# A nanobody against peptidyl-prolyl cis-trans isomerase C

This site on peptidyl-prolyl cis-trans isomerase C posed a problem of mixed chemistry. Leucine, methionine and phenylalanine lay close to arginines and glutamines, so a binder had to cover greasy surface without leaving polar groups buried and unpaired. All structures and binding outcomes here came from computer prediction, and none was measured.

Target sequence: MFGWNKKKKTASARHILVSDREQCEALKAVIEAGADFAEVAKQHSTCPSGKNGGDLGSFRERQMVKEFNDVVFSAELHKVHGPVKTQFGYHLIEITERSTDK

Starting nanobody: QVKLEESGGGLVQAGGSLRLSCAASERTDDIAAMAWFRQAPGAEREFVAVIAWIGGSTYYADSVKGRFTISRDNAKVTVYLQMNNLKREDTAVYFCAVALGYSPYRRASDYDYWGQGTQVTVSS

This is the structural model for those sequences.
Amino acid sequence: MFGWNKKKKTASARHILVSDREQCEALKAVIEAGADFAEVAKQHSTCPSGKNGGDLGSFRERQMVKEFNDVVFSAELHKVHGPVKTQFGYHLIEITERSTDK
Amino acid sequence: QVKLEESGGGLVQAGGSLRLSCAASERTDDIAAMAWFRQAPGAEREFVAVIAWIGGSTYYADSVKGRFTISRDNAKVTVYLQMNNLKREDTAVYFCAVALGYSPYRRASDYDYWGQGTQVTVSS
Repeated sequence: MFGWNKKKKTASARHILVSDREQCEALKAVIEAGADFAEVAKQHSTCPSGKNGGDLGSFRERQMVKEFNDVVFSAELHKVHGPVKTQFGYHLIEITERSTDK
Repeated sequence: QVKLEESGGGLVQAGGSLRLSCAASERTDDIAAMAWFRQAPGAEREFVAVIAWIGGSTYYADSVKGRFTISRDNAKVTVYLQMNNLKREDTAVYFCAVALGYSPYRRASDYDYWGQGTQVTVSS
């Protein structure tokens, strides 16, 4: 009971992971031109989540690598961000929900 | 705080296979990644493989790429290491590790909790 004062921040996001930065930039451009994010993820993402349109579900702050976490918990919702470089490759990230203090 | 229990080690002939398991319990809500490291006698502990808990992205040391596969069972909070085409140089104690926060996940200092280790011995 003592020390409980904050709920952890949570977010929901989807992403596309590729190994090549130039490919990542090209995929961003086609999505911004109207291609469906989920279909691009299914076709191109190297992450297992690609089979579900890149959906990562919900997660807590600091559960993802720092570069990913920082985008998810600061950037604009419902917009494609990236390329974001992590140890796994290059990500395109769309934040679909982010908690506020409850 | 997080408790880790490895299993599956043993003696195997070169070219053979083993599957390691590591179950996490207690305070598992904030797991960011689980990984395998190994330590041969007289050597430093070295990174083998990591799986990001959200999304399941994986990363491997060059020495094990194509031979080892890390995987997970989210419901059991368990990570696995399938080791195929084992070589003498794979002989080591294998350690499971958990990171509760973000980091590169490539160094031992990136991990918050460790198992006791399981011995893998590859004979010729």

Numbering runs sequentially along each chain, with no antibody scheme. Each mutant was built on the best design so far, called the parent, and compared with it.

## The three binding loops

The combined edits I31H in CDR1 and A52M and I54V in CDR2 seemed to hurt predicted binding. In the parent, the backbone of I31 hydrogen-bonded to target Q63, A52 rested on target F88, and I54 lay against target L56, F59, Q63 and M64. The mutant could not be placed reliably, and no single edit could be blamed.

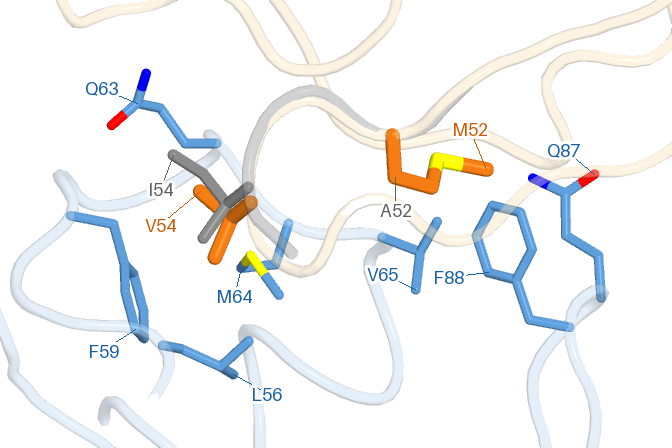
I54V and A52M, overlaid on the parent's pose near target F59, M64 and F88, with old side chains gray, new ones orange and target residues blue. These views use one predicted model apiece and draw its polar contacts as dashes; the discussion ignores those that don't recur across predictions.

Predicted affinity after D30M, in CDR1, stood below the parent's. The aspartate had formed a salt bridge with target R60, which neutral methionine cannot do. Losing that charge pair was a plausible cause, though the mutant's position was too uncertain to confirm it.

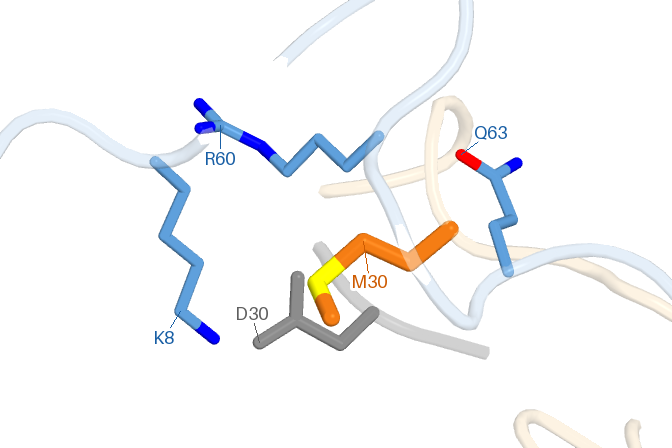
D30M with target K8, R60 and Q63.

In terms of modelled binding, P104M in CDR3 was a step backward. The proline's backbone had hydrogen-bonded to target Q87, and no trustworthy pose emerged with methionine. Proline restricts the backbone, so its removal may have loosened the loop.

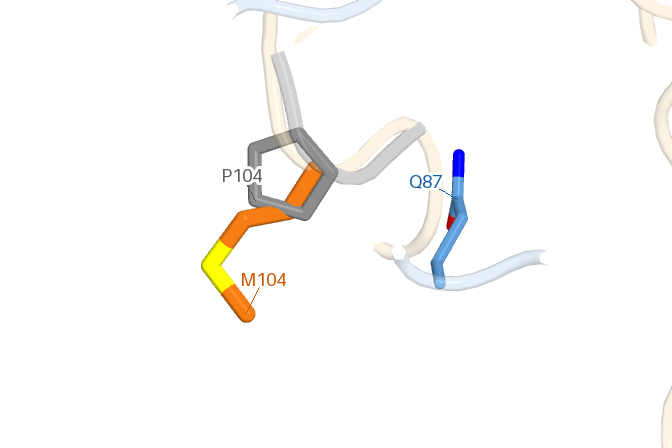
P104M beside target Q87.

Where I54L was made, computed affinity slipped. Leucine is as large and as greasy as isoleucine but branches farther from the backbone, and it gave no dependable pose. I inferred that shape mattered in the space beside target F59 and M64.

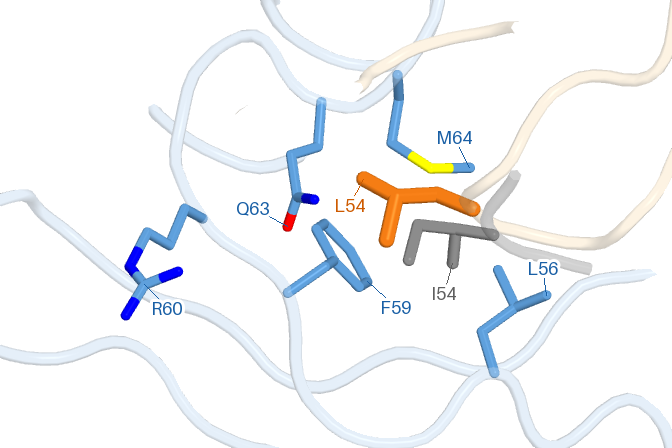
I54L, overlaid on the parent's pose, with target L56, F59, Q63 and M64.

## CDR2 and the surface around target F88

All told, the S57L mutant was predicted to bind more strongly. Serine had touched only target F88, whereas leucine also reached target L17 and C47. Covering more nonpolar surface probably outweighed the loss of the contact between binder A52 and target F88. This mutant became the parent.

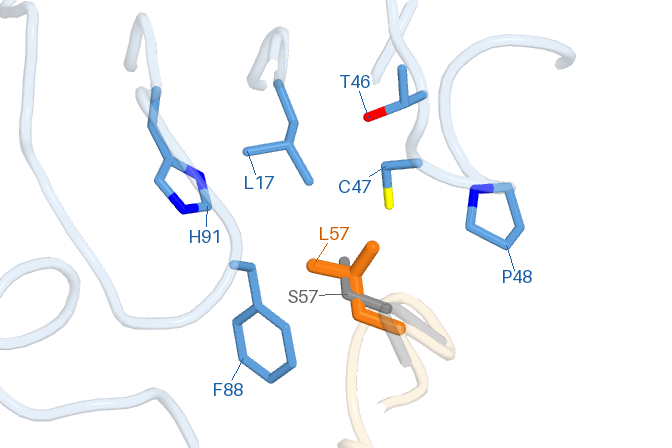
S57L among target L17, C47, P48 and F88.

G55L, compared with that parent, was predicted to enhance affinity. Glycine had merely skimmed target C47, P48, S49 and L56, while leucine settled against target L56, M64 and F88, a well-matched set of hydrophobic partners. Binder A52 regained target F88, and binder I54 gave up target L56. The edit was carried forward.

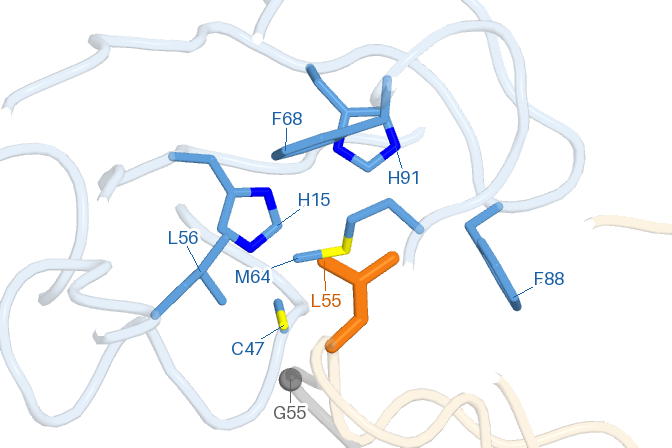
G55L with target L56, M64 and F88.

## The target's stretch from F59 to V65

Together, D30P, I54Q and L100D seemed to hurt predicted binding badly. They removed the charge paired with target R60, put a polar amide where isoleucine had met target F59, Q63 and M64, and added an acid at a CDR3 position that had only grazed target R62. With no credible pose, their effects could not be separated.

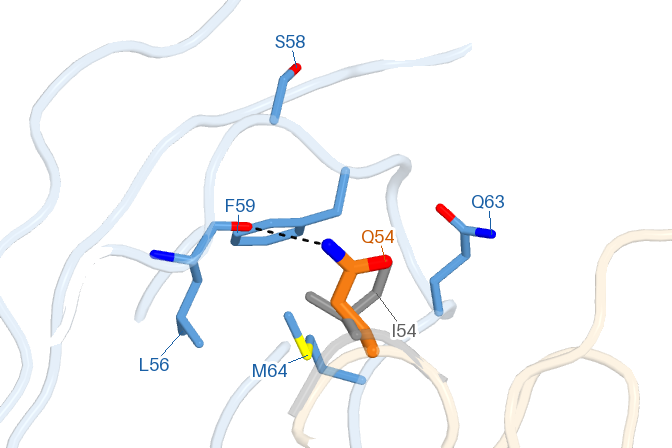
I54Q near target F59, Q63 and M64.

Computed affinity after A32S, Y59I and G101A stood far above the parent's. In CDR1, S32 kept alanine's packing on target Q63 and added a hydrogen bond to its backbone. In CDR2, I59 packed on target F88, where the tyrosine had by then no consistent contact. In CDR3, A101 only brushed target R62, as glycine had. Binder L57 also gained target P48, and binder Y102 gained target M64. The new hydrogen bond and the wider packing could both have contributed, and all three edits passed into the new parent.

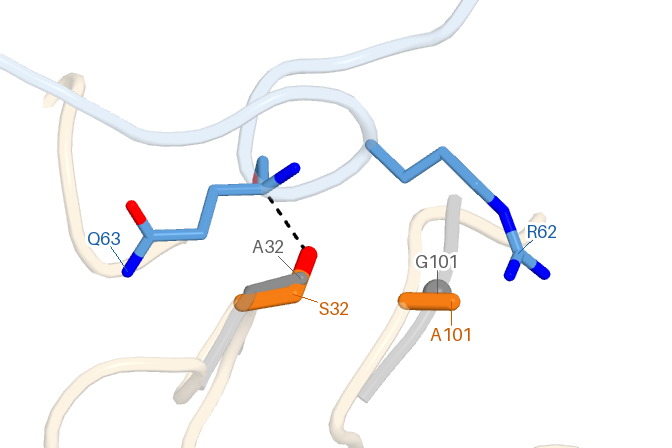
A32S and G101A beside target R62 and Q63.

## The hydrophobic patch and its rim

For predicted binding, L55W with I59V and S103T was a long step backward. Tryptophan kept the leucine's partners, now target L56, M64, V65 and F88, and added target H15, F68 and H91. V59 still met target F88, T103 in CDR3 stayed at the fringe near target Q87, and binder Y105 gained target V65. The longer contact list did not explain the loss. The bulky indole may have strained the fit, but it was never tested alone.

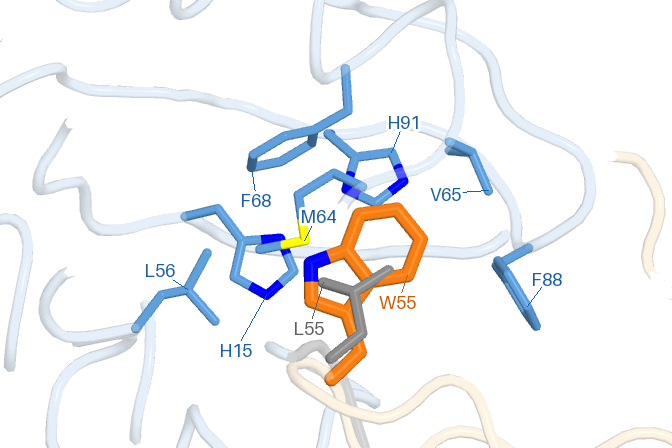
L55W among target H15, M64, F68, F88 and H91.

Where G56R was made in CDR2, modelled affinity was roughly preserved. Arginine, like glycine, hardly reached target P48 and found no charged partner, though binder I54 recovered target L56. The side chain probably faced solvent, and the parent was retained.

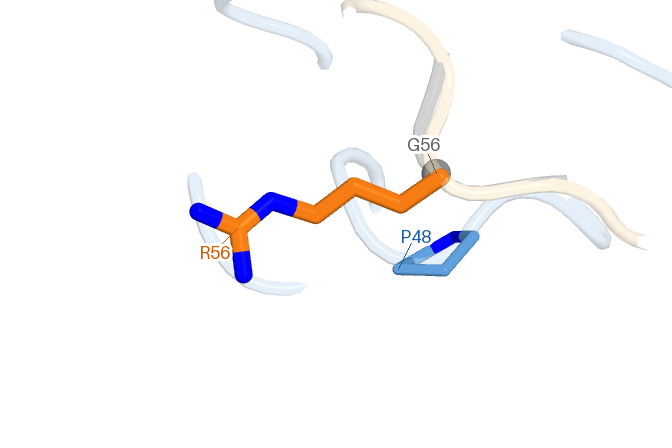
G56R near target P48.

## The contacts around target R62 and Q63

Overall, the S32N mutant was predicted to bind much more weakly. Asparagine traded serine's hold on target Q63 for hydrogen bonds to the backbone of target R62 and M64. Binder Y105 gained target Q87, but Y102 lost both its backbone hydrogen bond and its packing with target R62, and L57 lost target P48. The larger side chain apparently made its bonds at its neighbours' expense.

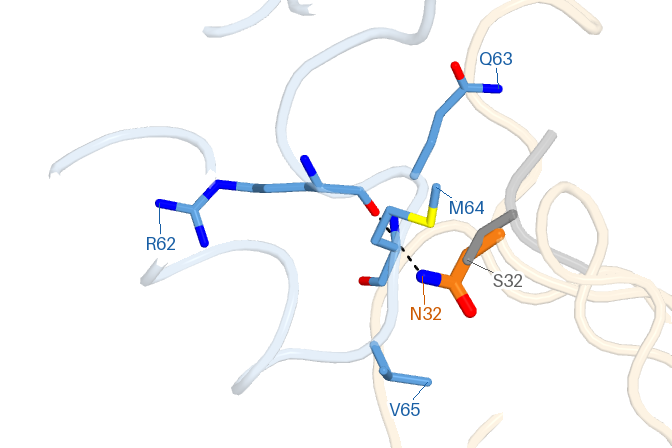
S32N with target R62, Q63 and M64.

I54T, set against the parent, was predicted to reduce affinity sharply. Threonine still touched target F59 and M64 but lost target Q63, and binder L57 left target P48. It branches like isoleucine but is shorter and carries a hydroxyl, so it probably filled this largely nonpolar space poorly.

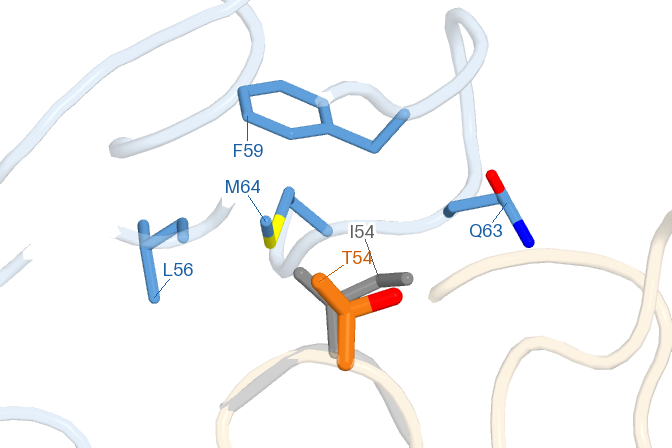
I54T with target F59, Q63 and M64.

The A101V edit seemed to do little to predicted binding. Valine packed against target R62, which alanine had scarcely reached, but touching a flexible, charged side chain was perhaps worth little. The parent kept its alanine.

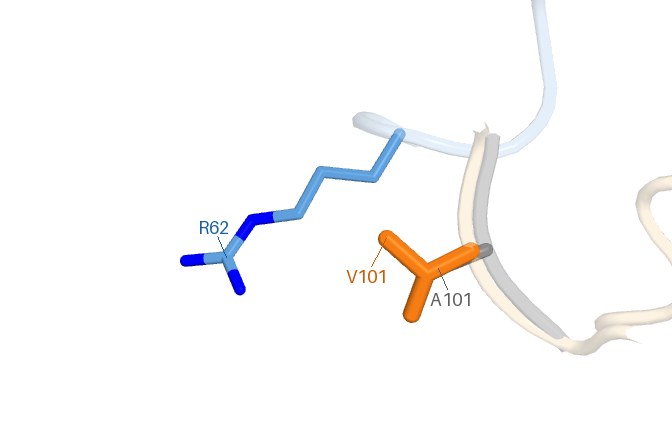
A101V beside target R62.

## Side-chain shape along CDR2

Modelled affinity after L55G stood about level with the parent's, although this undid an earlier gain. Glycine gave up the packing on target L56, M64, V65 and F88, and binder A52 lost target F88, while binder I54 regained target L56. That partial compensation did not fully explain the result. The edits acquired since may have made the leucine less necessary, but it stayed in the parent.

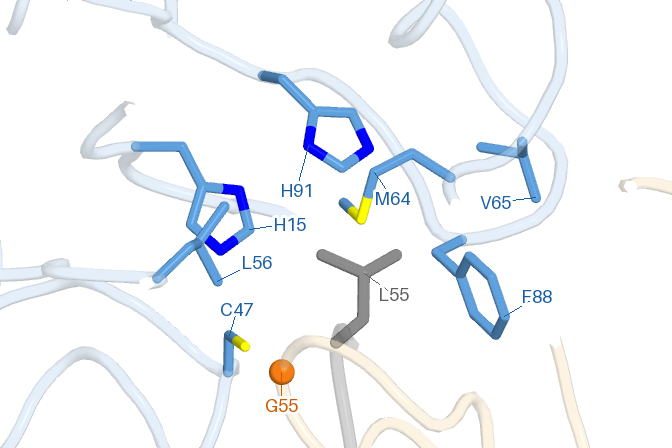
L55G near target L56, M64, V65 and F88.

In terms of computed binding, L57F with P104N and R106L was a large setback. Phenylalanine kept target L17, C47 and F88 but lost P48, and binder A52 and I59 both came off target F88. In CDR3, proline had only grazed target Q87 while R106 had hydrogen-bonded to it, and neither replacement held a lasting contact. Disturbed packing, the missing hydrogen bond or a looser loop could each have been responsible.

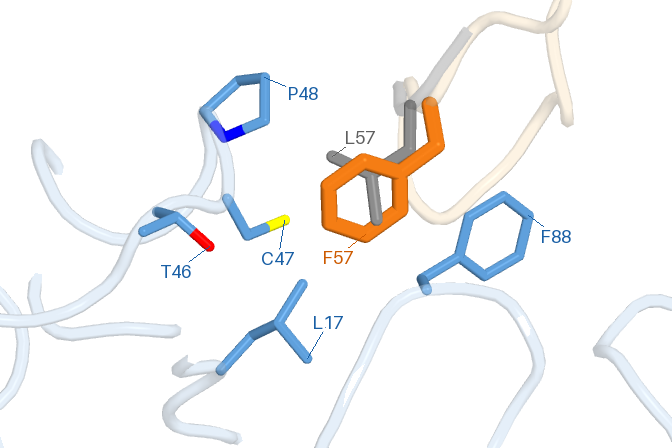
L57F among target L17, C47, P48 and F88.

With L55V, predicted affinity slipped. Valine held target L56 and M64 but fell short of V65 and F88. Since glycine had been tolerated, lost packing could not be the whole explanation. Branching next to the backbone may have suited this part of the loop poorly.

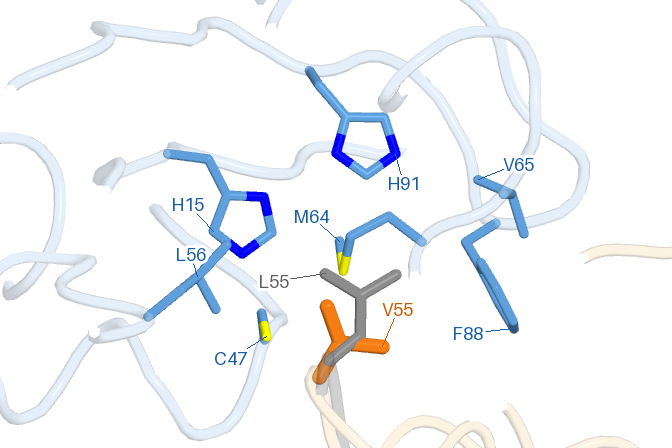
L55V with target L56, M64, V65 and F88.

On balance, the I54F mutant was expected to bind far more weakly. The ring met the same target residues as isoleucine, F59, Q63 and M64, but binder L57 again lost target P48. The extra bulk may have shifted CDR2, in keeping with a position that had accepted no other shape tried.

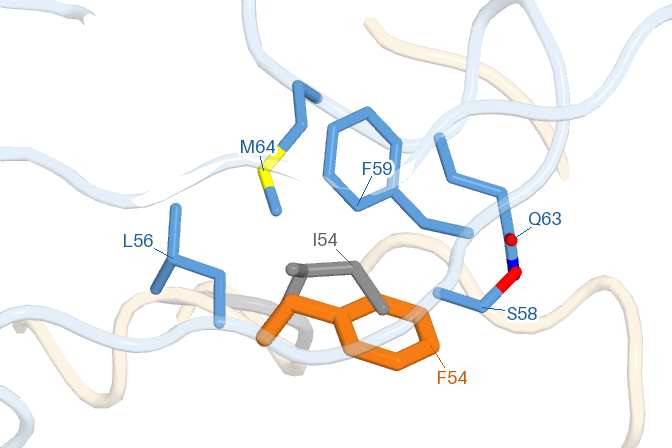
I54F with target F59, Q63 and M64.

## The whole interface

The best design carried A32S, G55L, S57L, Y59I and G101A. It was predicted to bind far better than the starting nanobody, and its interface was modelled with confidence.

Final sequence: QVKLEESGGGLVQAGGSLRLSCAASERTDDISAMAWFRQAPGAEREFVAVIAWILGLTIYADSVKGRFTISRDNAKVTVYLQMNNLKREDTAVYFCAVALAYSPYRRASDYDYWGQGTQVTVSS

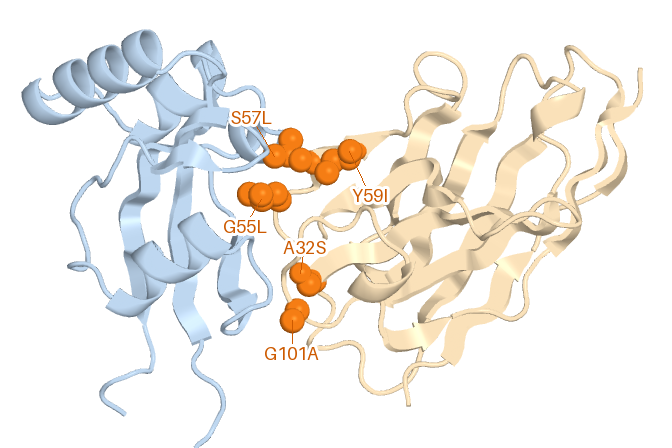
The final complex, with the target pale blue, the binder pale orange and side chains that differ from the start as orange spheres.

The predictions favored aliphatic side chains in CDR2, spread over the target's hydrophobic patch. Binder position 54 needed isoleucine against target F59, Q63 and M64, while L57 covered target L17, C47, P48 and F88, with A52 and I59 also on F88. Leucine suited binder position 55, although glycine did about as well in the improved design.

Along the polar edge, they favored an acid at binder position 30, paired with target R60 and K8, and a small serine at 32, bonded to the backbone of target Q63. Binder D29 and I31 also held target Q63, Y102 lay along target R62 and M64 through N69, and R106 bonded to target Q87, though none of these was tested alone. Binder positions 56 and 101 tolerated the larger residues tried without benefiting.

The predictions argued against replacing binder I54 or D30, and against asparagine at 32, valine at 55 or methionine in place of P104. Every mutant that brought a new aromatic ring into CDR2 also fared poorly, though only I54F isolated that change. Extra contacts were no guarantee of a predicted gain, particularly when neighbouring residues lost theirs.